Q: The target is a glutathione S-transferase from Mesangiospermae.

Target sequence: MGDDEEVKVFGMWASPYGRRVELALKLKGIPYEYIEEDLSNKSALLIKHNPVHQKIPVLVHNGKSIPESLVILEYIDETWRNNPILLSQDPYDRAMARFWAKFIDEKILSTTRKVSFTTGKEQEHAIEEVTEQLKLLENEVKGKA

Starting minibinder sequence: NKEGKEFKSVDLYLYFILEEAIYQLKKRLENADDLSEKQMEKLKKVYKLFEKVYDEIAEKYLKNYKQ

Predicted complex (target, then binder):
Amino acid sequence: MGDDEEVKVFGMWASPYGRRVELALKLKGIPYEYIEEDLSNKSALLIKHNPVHQKIPVLVHNGKSIPESLVILEYIDETWRNNPILLSQDPYDRAMARFWAKFIDEKILSTTRKVSFTTGKEQEHAIEEVTEQLKLLENEVKGKA
Amino acid sequence: NKEGKEFKSVDLYLYFILEEAIYQLKKRLENADDLSEKQMEKLKKVYKLFEKVYDEIAEKYLKNYKQ
């Protein structure tokens, strides 16, 4: 309750990872200050709050810095327990949510880059691959209510 | 939670994550002068599938969570 007095998000407008954090805060109704970073000229504040990776996004909550978008989402969900709940408390459901998040980040986004930047047989294989990856994801989405 | 109709975390993650892929594919389609017609057709098919899955997630999210 009192832990939400200062909430800042270091991000970049084109980053899907920063947008995840902003959307989560908005869904929870948590006001925050957004700080846009130029990734070619990172600010001293960004480096202070994430000295290990020096990457966005970083959530700063009452002076405490949390990096990594998926780590931040779990922090938000655990700190502000109001609806909507982002991650189920059921251990299996949490594990599967983390699995699909990794699948999207490591497979779908990677394969989508191949579709965009390759040609010939390599591109054709990437298109088939991402099509199947999306169908797997669609089945997961449709398979729950 | 007896009603069990809360949005599953997997669905919400999918919404967050897919938005960027759709944006990047859309930007690629808008700036595709370097692509052949075959490459464009294939890219459009993938983009449409992304949109379909994204819309399915968005529909469930907006309907089920009603803020």

A: Every structure and every change in binding here is a computer prediction, not a measurement.

Q: The first candidate replaces a residue in each binder helix, Tyr13→Trp in the first and Tyr61→Arg in the second. What happens?

A: Neither tyrosine has dependable contacts, because the starting design cannot be placed on the target with confidence. The pair is predicted to be neutral, so the starting design remains the parent. Trp13 lies against the target's Leu70, Leu73, Leu87 and Ala101, while Arg61 finds no lasting partner.

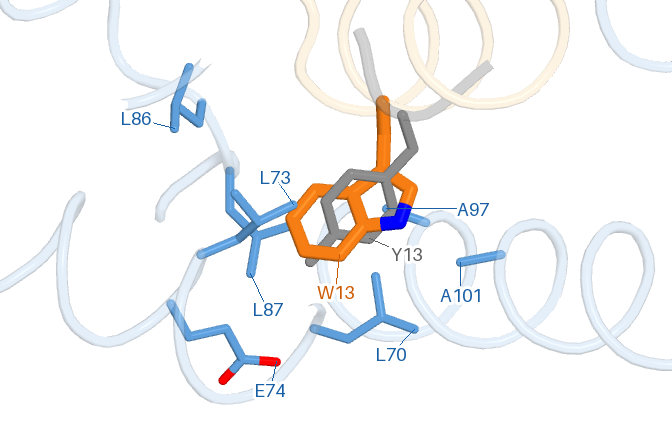
Tyr13→Trp near the target's Leu70, Leu73, Leu87 and Ala101, with the old side chain gray, the new one orange and target residues blue. Here and below, any dashes link polar atoms that lie close in one sampled model; only those that persist from model to model count as bonds in the text.

Q: What about Glu56→Phe, in the second helix?

A: Glu56 has no reliable partner in the parent. No change in affinity is expected, and trading its charge for an aromatic ring leaves the placement uncertain.

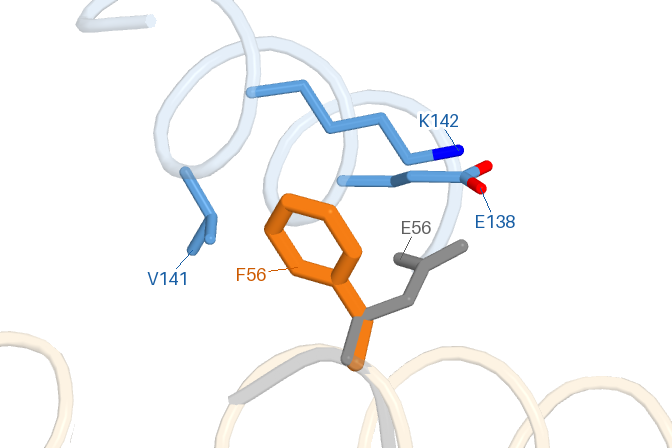
Glu56→Phe with the target's Glu138, Val141 and Lys142.

Q: And Lys8→Asp, in the first helix?

A: The contacts of Lys8 are also unresolved. Reversing its charge is predicted to be neutral. Asp8 forms a salt bridge with the target's Lys144, apparently too little to improve the whole interface.

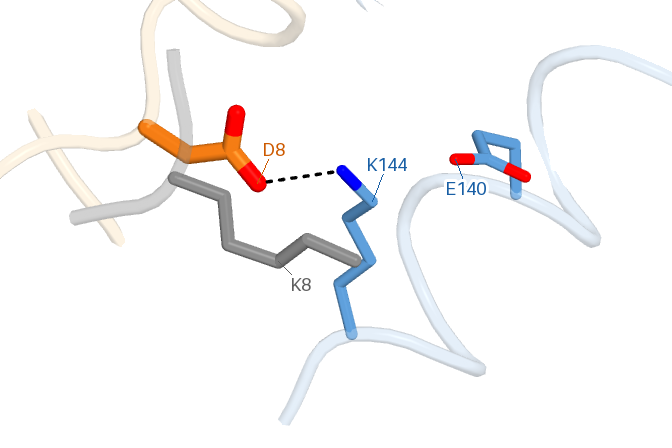
Lys8→Asp with the target's Glu140 and Lys144.

Q: How does Lys52→Phe fare, in the second helix?

A: What Lys52 touches is unclear. The replacement is predicted to be deleterious. This candidate has no trustworthy placement either, so contacts cannot explain the result.

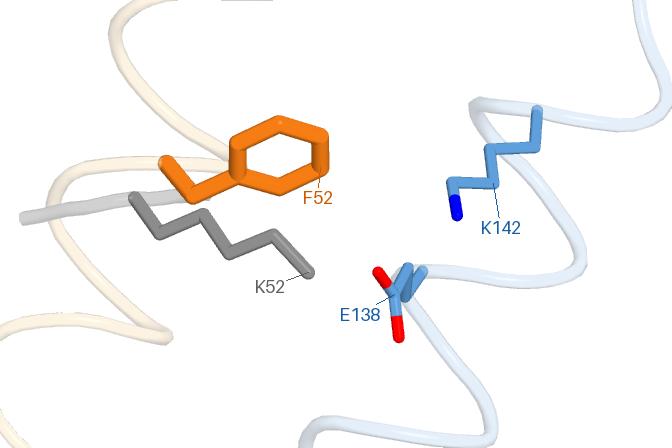
Lys52→Phe with the target's Glu138 and Lys142.

Q: What does Glu20→Met do, in the first helix?

A: Glu20 has no established contacts. Methionine is expected neither to help nor to hurt. It removes the charge and keeps similar bulk, and the binding arrangement stays unresolved.

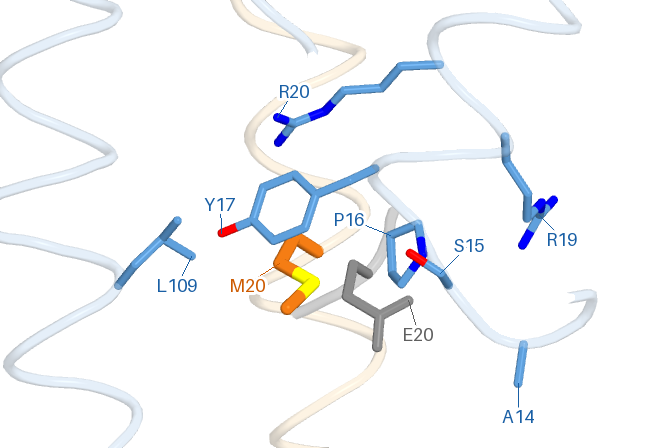
Glu20→Met with the target's Pro16, Arg19, Arg20 and Leu109.

Q: And next door, Glu19→Ala?

A: Glu19 cannot be assigned a partner either. Trimming it is predicted to be neutral, and the binder's position remains in doubt.

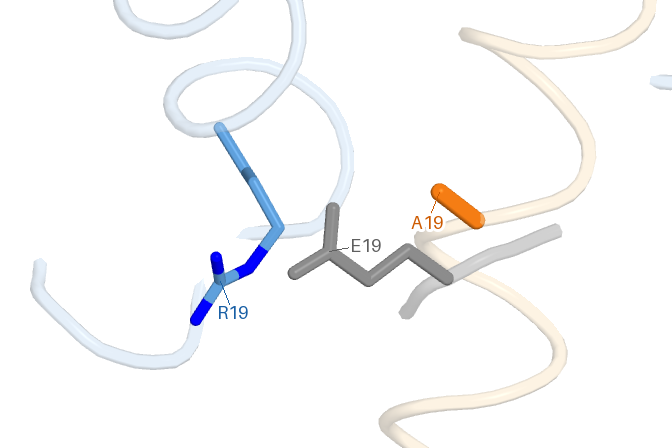
Glu19→Ala with the target's Arg19.

Q: What comes of Val10→Leu, earlier in that helix?

A: The surroundings of Val10 are uncertain. The prediction is neither gain nor loss. Leu10 reaches the target's Trp100, a reasonable nonpolar match that brings no evident benefit.

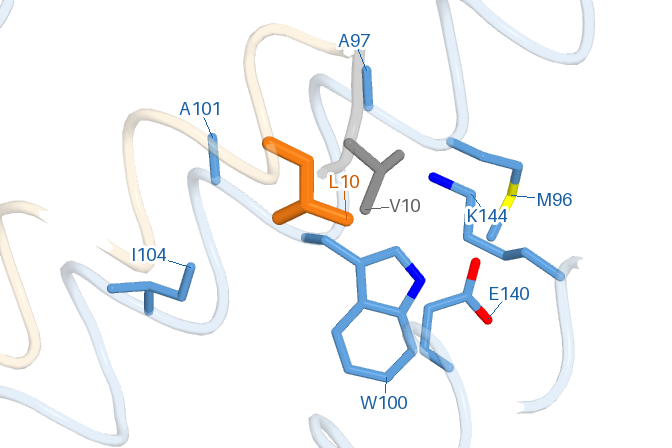
Val10→Leu with the target's Ala97 and Trp100.

Q: How about Arg28→Lys in the first helix with Phe50→Ile in the second?

A: Neither original residue has contacts that can be trusted. Together the replacements are expected to leave affinity about the same. They preserve a positive charge and a hydrophobic side chain, and the placement is still unsettled.

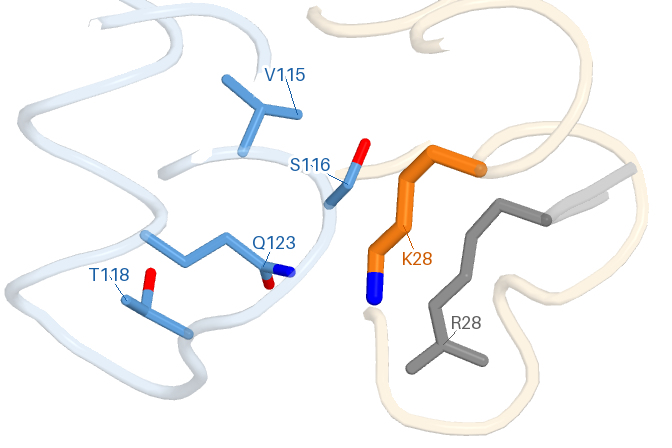
Arg28→Lys with the target's Val115, Ser116, Thr118 and Gln123.

Q: What happens with Ala21→Pro, within the first helix?

A: Ala21 has no dependable contacts. Proline is predicted to be beneficial, and this candidate becomes the parent. Pro21 rests against the target's Ile108, Leu109 and Thr112, and the binder now has a defined position. Proline usually disrupts helices, but here its compact nonpolar ring, or a bend it introduces, may suit the target's surface.

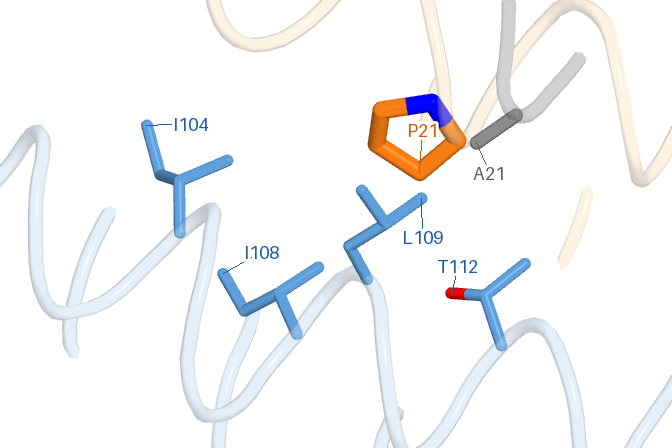
Ala21→Pro with the target's Ile104, Ile108, Leu109 and Thr112.

Q: On that parent, what does Tyr23→Asp do?

A: Tyr23, in the first helix, only grazes the target's Ala14 and Arg19. The replacement is predicted to be neutral. Asp23 touches the target's Pro16 instead, which suggests that the ring contributes little in this parent.

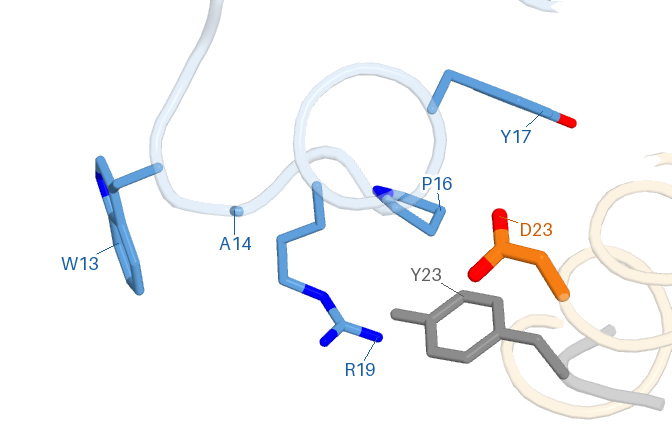
Tyr23→Asp with the target's Ala14, Pro16 and Arg19.

Q: And Val10→Ala together with Leu49→Val?

A: Val10 sits against the target's Ala97, and Leu49, in the second helix, against its Thr131 and Leu134. The pair is expected to reduce affinity. Ala10 merely brushes the target's Leu86, Ser88, Asp93 and Ala97, while Val49 keeps Leu134 but loses Thr131. Shorter side chains probably loosen the packing, though their separate effects are unknown.

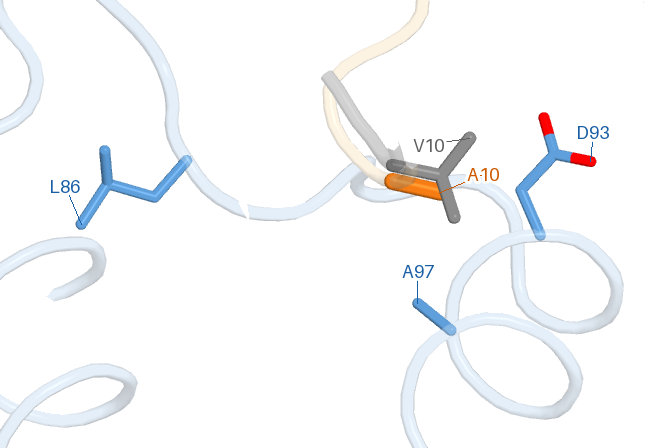
Val10→Ala with the target's Leu86, Asp93 and Ala97.

Q: What about Leu18→Val, in the first helix?

A: Leu18 nestles against the target's Ile104 and Leu137. The replacement is a predicted loss. Val18 only skims those residues and the target's Arg20, so it seems too short for this hydrophobic patch. Elsewhere, the binder's Lys60 gains contact with the target's Lys144, including a backbone hydrogen bond, while the binder's Lys42 loses the target's Ile127.

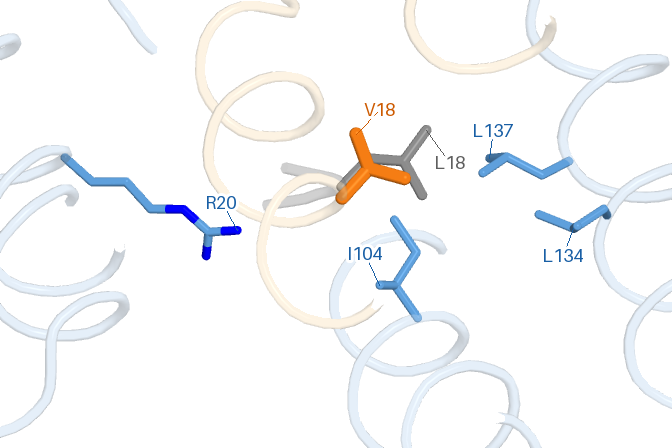
Leu18→Val with the target's Arg20, Ile104 and Leu137.

Q: How does Lys2→Arg with Leu49→Ile turn out?

A: Lys2 is in a loop with no persistent target contact, and Leu49 meets the target's Thr131 and Leu134. The combination is expected to hurt. Arg2 is also unengaged and Ile49 keeps the same partners, so the contacts offer no explanation. Both candidates that branch residue 49 nearer the backbone fare poorly, but neither isolates that replacement.

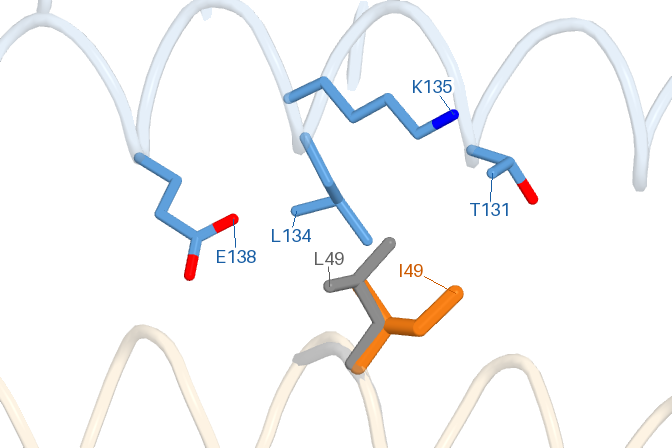
Leu49→Ile with the target's Thr131 and Leu134.

Q: What follows from Ile17→Ala, in the first helix?

A: Ile17 lies among the target's Arg20, Leu70, Ala101 and Ile104, and its backbone hydrogen-bonds to that arginine. Alanine is predicted to be neutral. It retains only Ile104, and the binder's Leu12 loses the target's Pro84. The site apparently tolerates a small nonpolar residue despite the reduced contact.

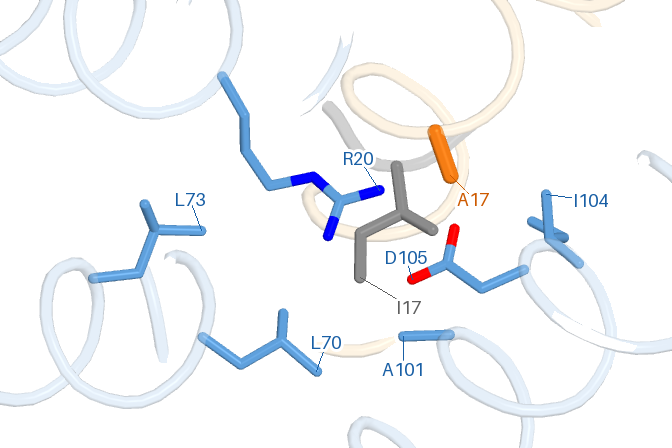
Ile17→Ala with the target's Arg20, Leu70, Ala101 and Ile104.

Q: And Val10→Gln?

A: In the parent, Val10 leans on the target's Ala97. Glutamine is predicted to be deleterious, and makes only glancing contact with the target's Leu86, Asp93 and Ala97. The spot probably prefers a nonpolar side chain big enough to fill it, which fits the alanine candidate and the tolerance of leucine in the starting design.

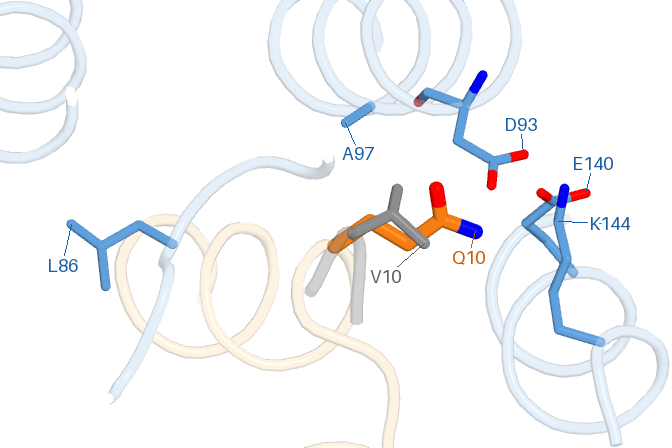
Val10→Gln with the target's Leu86, Asp93 and Ala97.

Q: What does Ile57→Phe do, in the second helix?

A: Ile57 contacts the target's Val141. The replacement is expected to reduce affinity. Phe57 reaches both Val141 and Leu137 of the target, and the binder's Leu14 picks up the target's Ala101. These added contacts do not explain the loss, although the rigid ring may fit awkwardly.

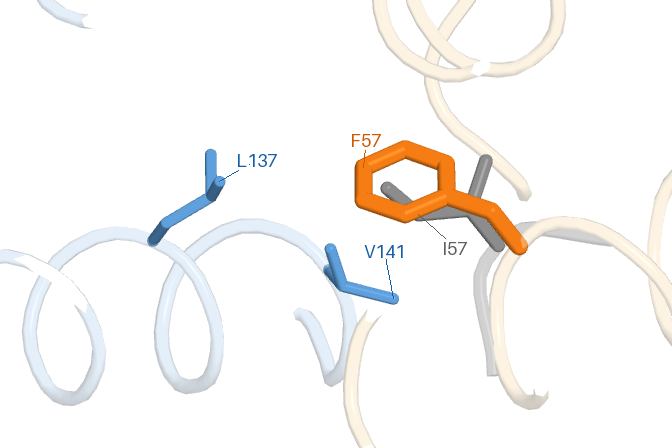
Ile57→Phe with the target's Leu137 and Val141.

Q: What about Glu20→Gly?

A: Glu20 now presses against the target's Pro16 and Leu109. Glycine gives a predicted gain and is carried forward with Pro21. Gly20 hardly touches either residue, but contacts shift along the helix. The binder's Ser9, Val10 and Glu19 gain the target's Ser88, Asp93 and Leu23, respectively. The binder's Tyr13 loses a hydrogen bond to the target's Glu74, and its Phe16 and Leu18 lose the target's Leu73 and Ile104.

Removing a bulky, charged group from nonpolar neighbors may let the helix settle differently. Methionine, neutral in the starting design, removes only the charge, though the different parent limits that comparison.

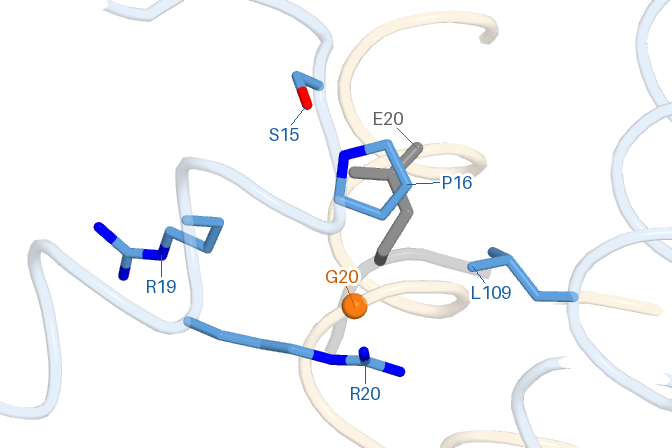
Glu20→Gly with the target's Pro16 and Leu109.

Q: How does Ile17→Arg fare on this parent?

A: Ile17 still lies among the target's Arg20, Leu70, Ala101 and Ile104. Arginine brings a large predicted loss. It keeps those contacts and the backbone hydrogen bond, and adds a salt bridge to the target's Asp105, but puts positive charge close to the target's Arg20. Among other shifts, the binder's Glu19 loses its salt bridge with the target's Arg19. Since alanine is tolerated in the previous parent, the likely trouble is a long, charged side chain in a largely hydrophobic site beside a like charge.

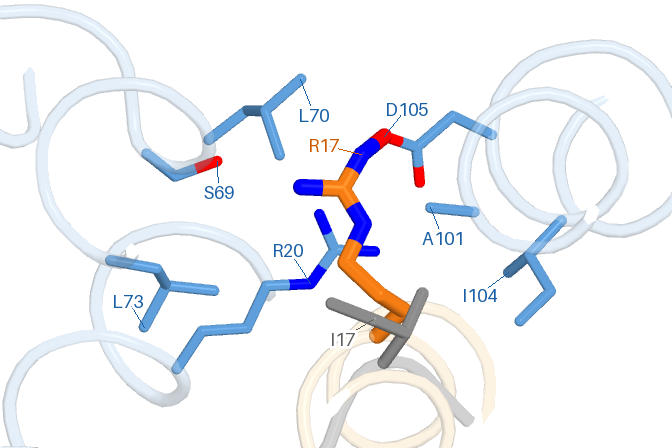
Ile17→Arg with the target's Arg20, Leu70, Ile104 and Asp105.

Q: And Phe16→Ile in the first helix with Gln39→Asn in the second?

A: Phe16 touches the target's Leu23, Ala24, Leu27 and Leu86, while Gln39 hydrogen-bonds to its Gln123. The pair is expected to enhance affinity, and both replacements are kept. Ile16 holds the same partners and adds the target's Arg20 and Leu73. Asn39 retains the hydrogen bond, forms another to the backbone of the target's Gly120 and touches its Glu124.

Nearby, the binder's Leu12 and Ile17 gain the target's Leu27 and Leu73, though Ile17 loses its backbone hydrogen bond and Pro21 loses the target's Ile104. The smaller side chains may allow a closer fit, but neither can be credited alone.

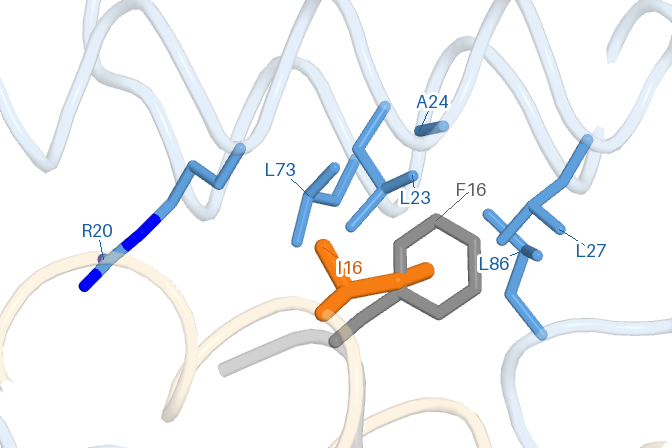
Phe16→Ile with the target's Arg20, Leu23, Ala24, Leu27, Leu73 and Leu86.

Q: Which design is best overall?

A: That candidate, carrying Phe16→Ile, Glu20→Gly, Ala21→Pro and Gln39→Asn. It is predicted to bind far better than the starting design, with a confidently modelled interface.

Final sequence: NKEGKEFKSVDLYLYIILEGPIYQLKKRLENADDLSEKNMEKLKKVYKLFEKVYDEIAEKYLKNYKQ

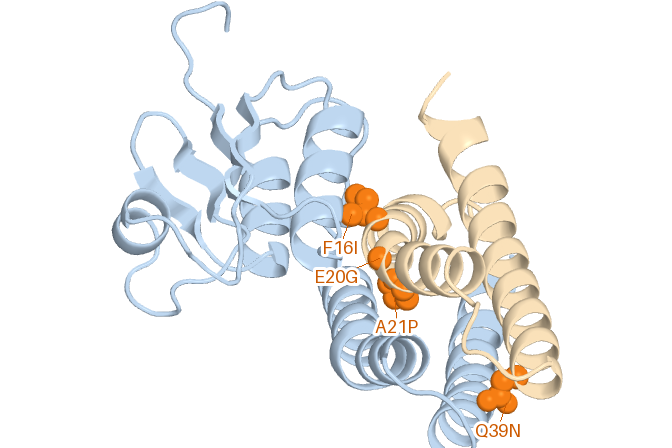
The final complex, with the target pale blue, the binder pale orange and the side chains that differ from the start as orange spheres.

Q: What does this target want from a binder?

A: The predictions favor a largely nonpolar first helix with carefully sized side chains. The binder's Val10 meets the target's Ala97, Ile16 sits among its Leu23, Leu27, Leu73 and Leu86, and Leu18 reaches its Leu137. Binder position 17 accepts isoleucine or alanine. Glycine at 20 and proline at 21 are each favored, with the proline against the target's Ile108, Leu109 and Thr112.

In the second helix, the binder's Leu49, Phe50, Val53 and Ile57 cover a hydrophobic stretch that includes the target's Leu134 and Val141. Polar residues complete the modelled interface: the binder's Asn39 hydrogen-bonds to the target's Gly120 and Gln123, Glu19 pairs with the target's Arg19, and Lys38, Lys42 and Lys52 pair with target glutamates. Most of these contacts are not tested individually.

The predictions argue most strongly against arginine at binder position 17. They also disfavor glutamine at 10, valine at 18, phenylalanine at 52 or 57 and, less certainly, replacing Leu49. An extra salt bridge or a larger contact patch is not by itself a reason to expect tighter binding.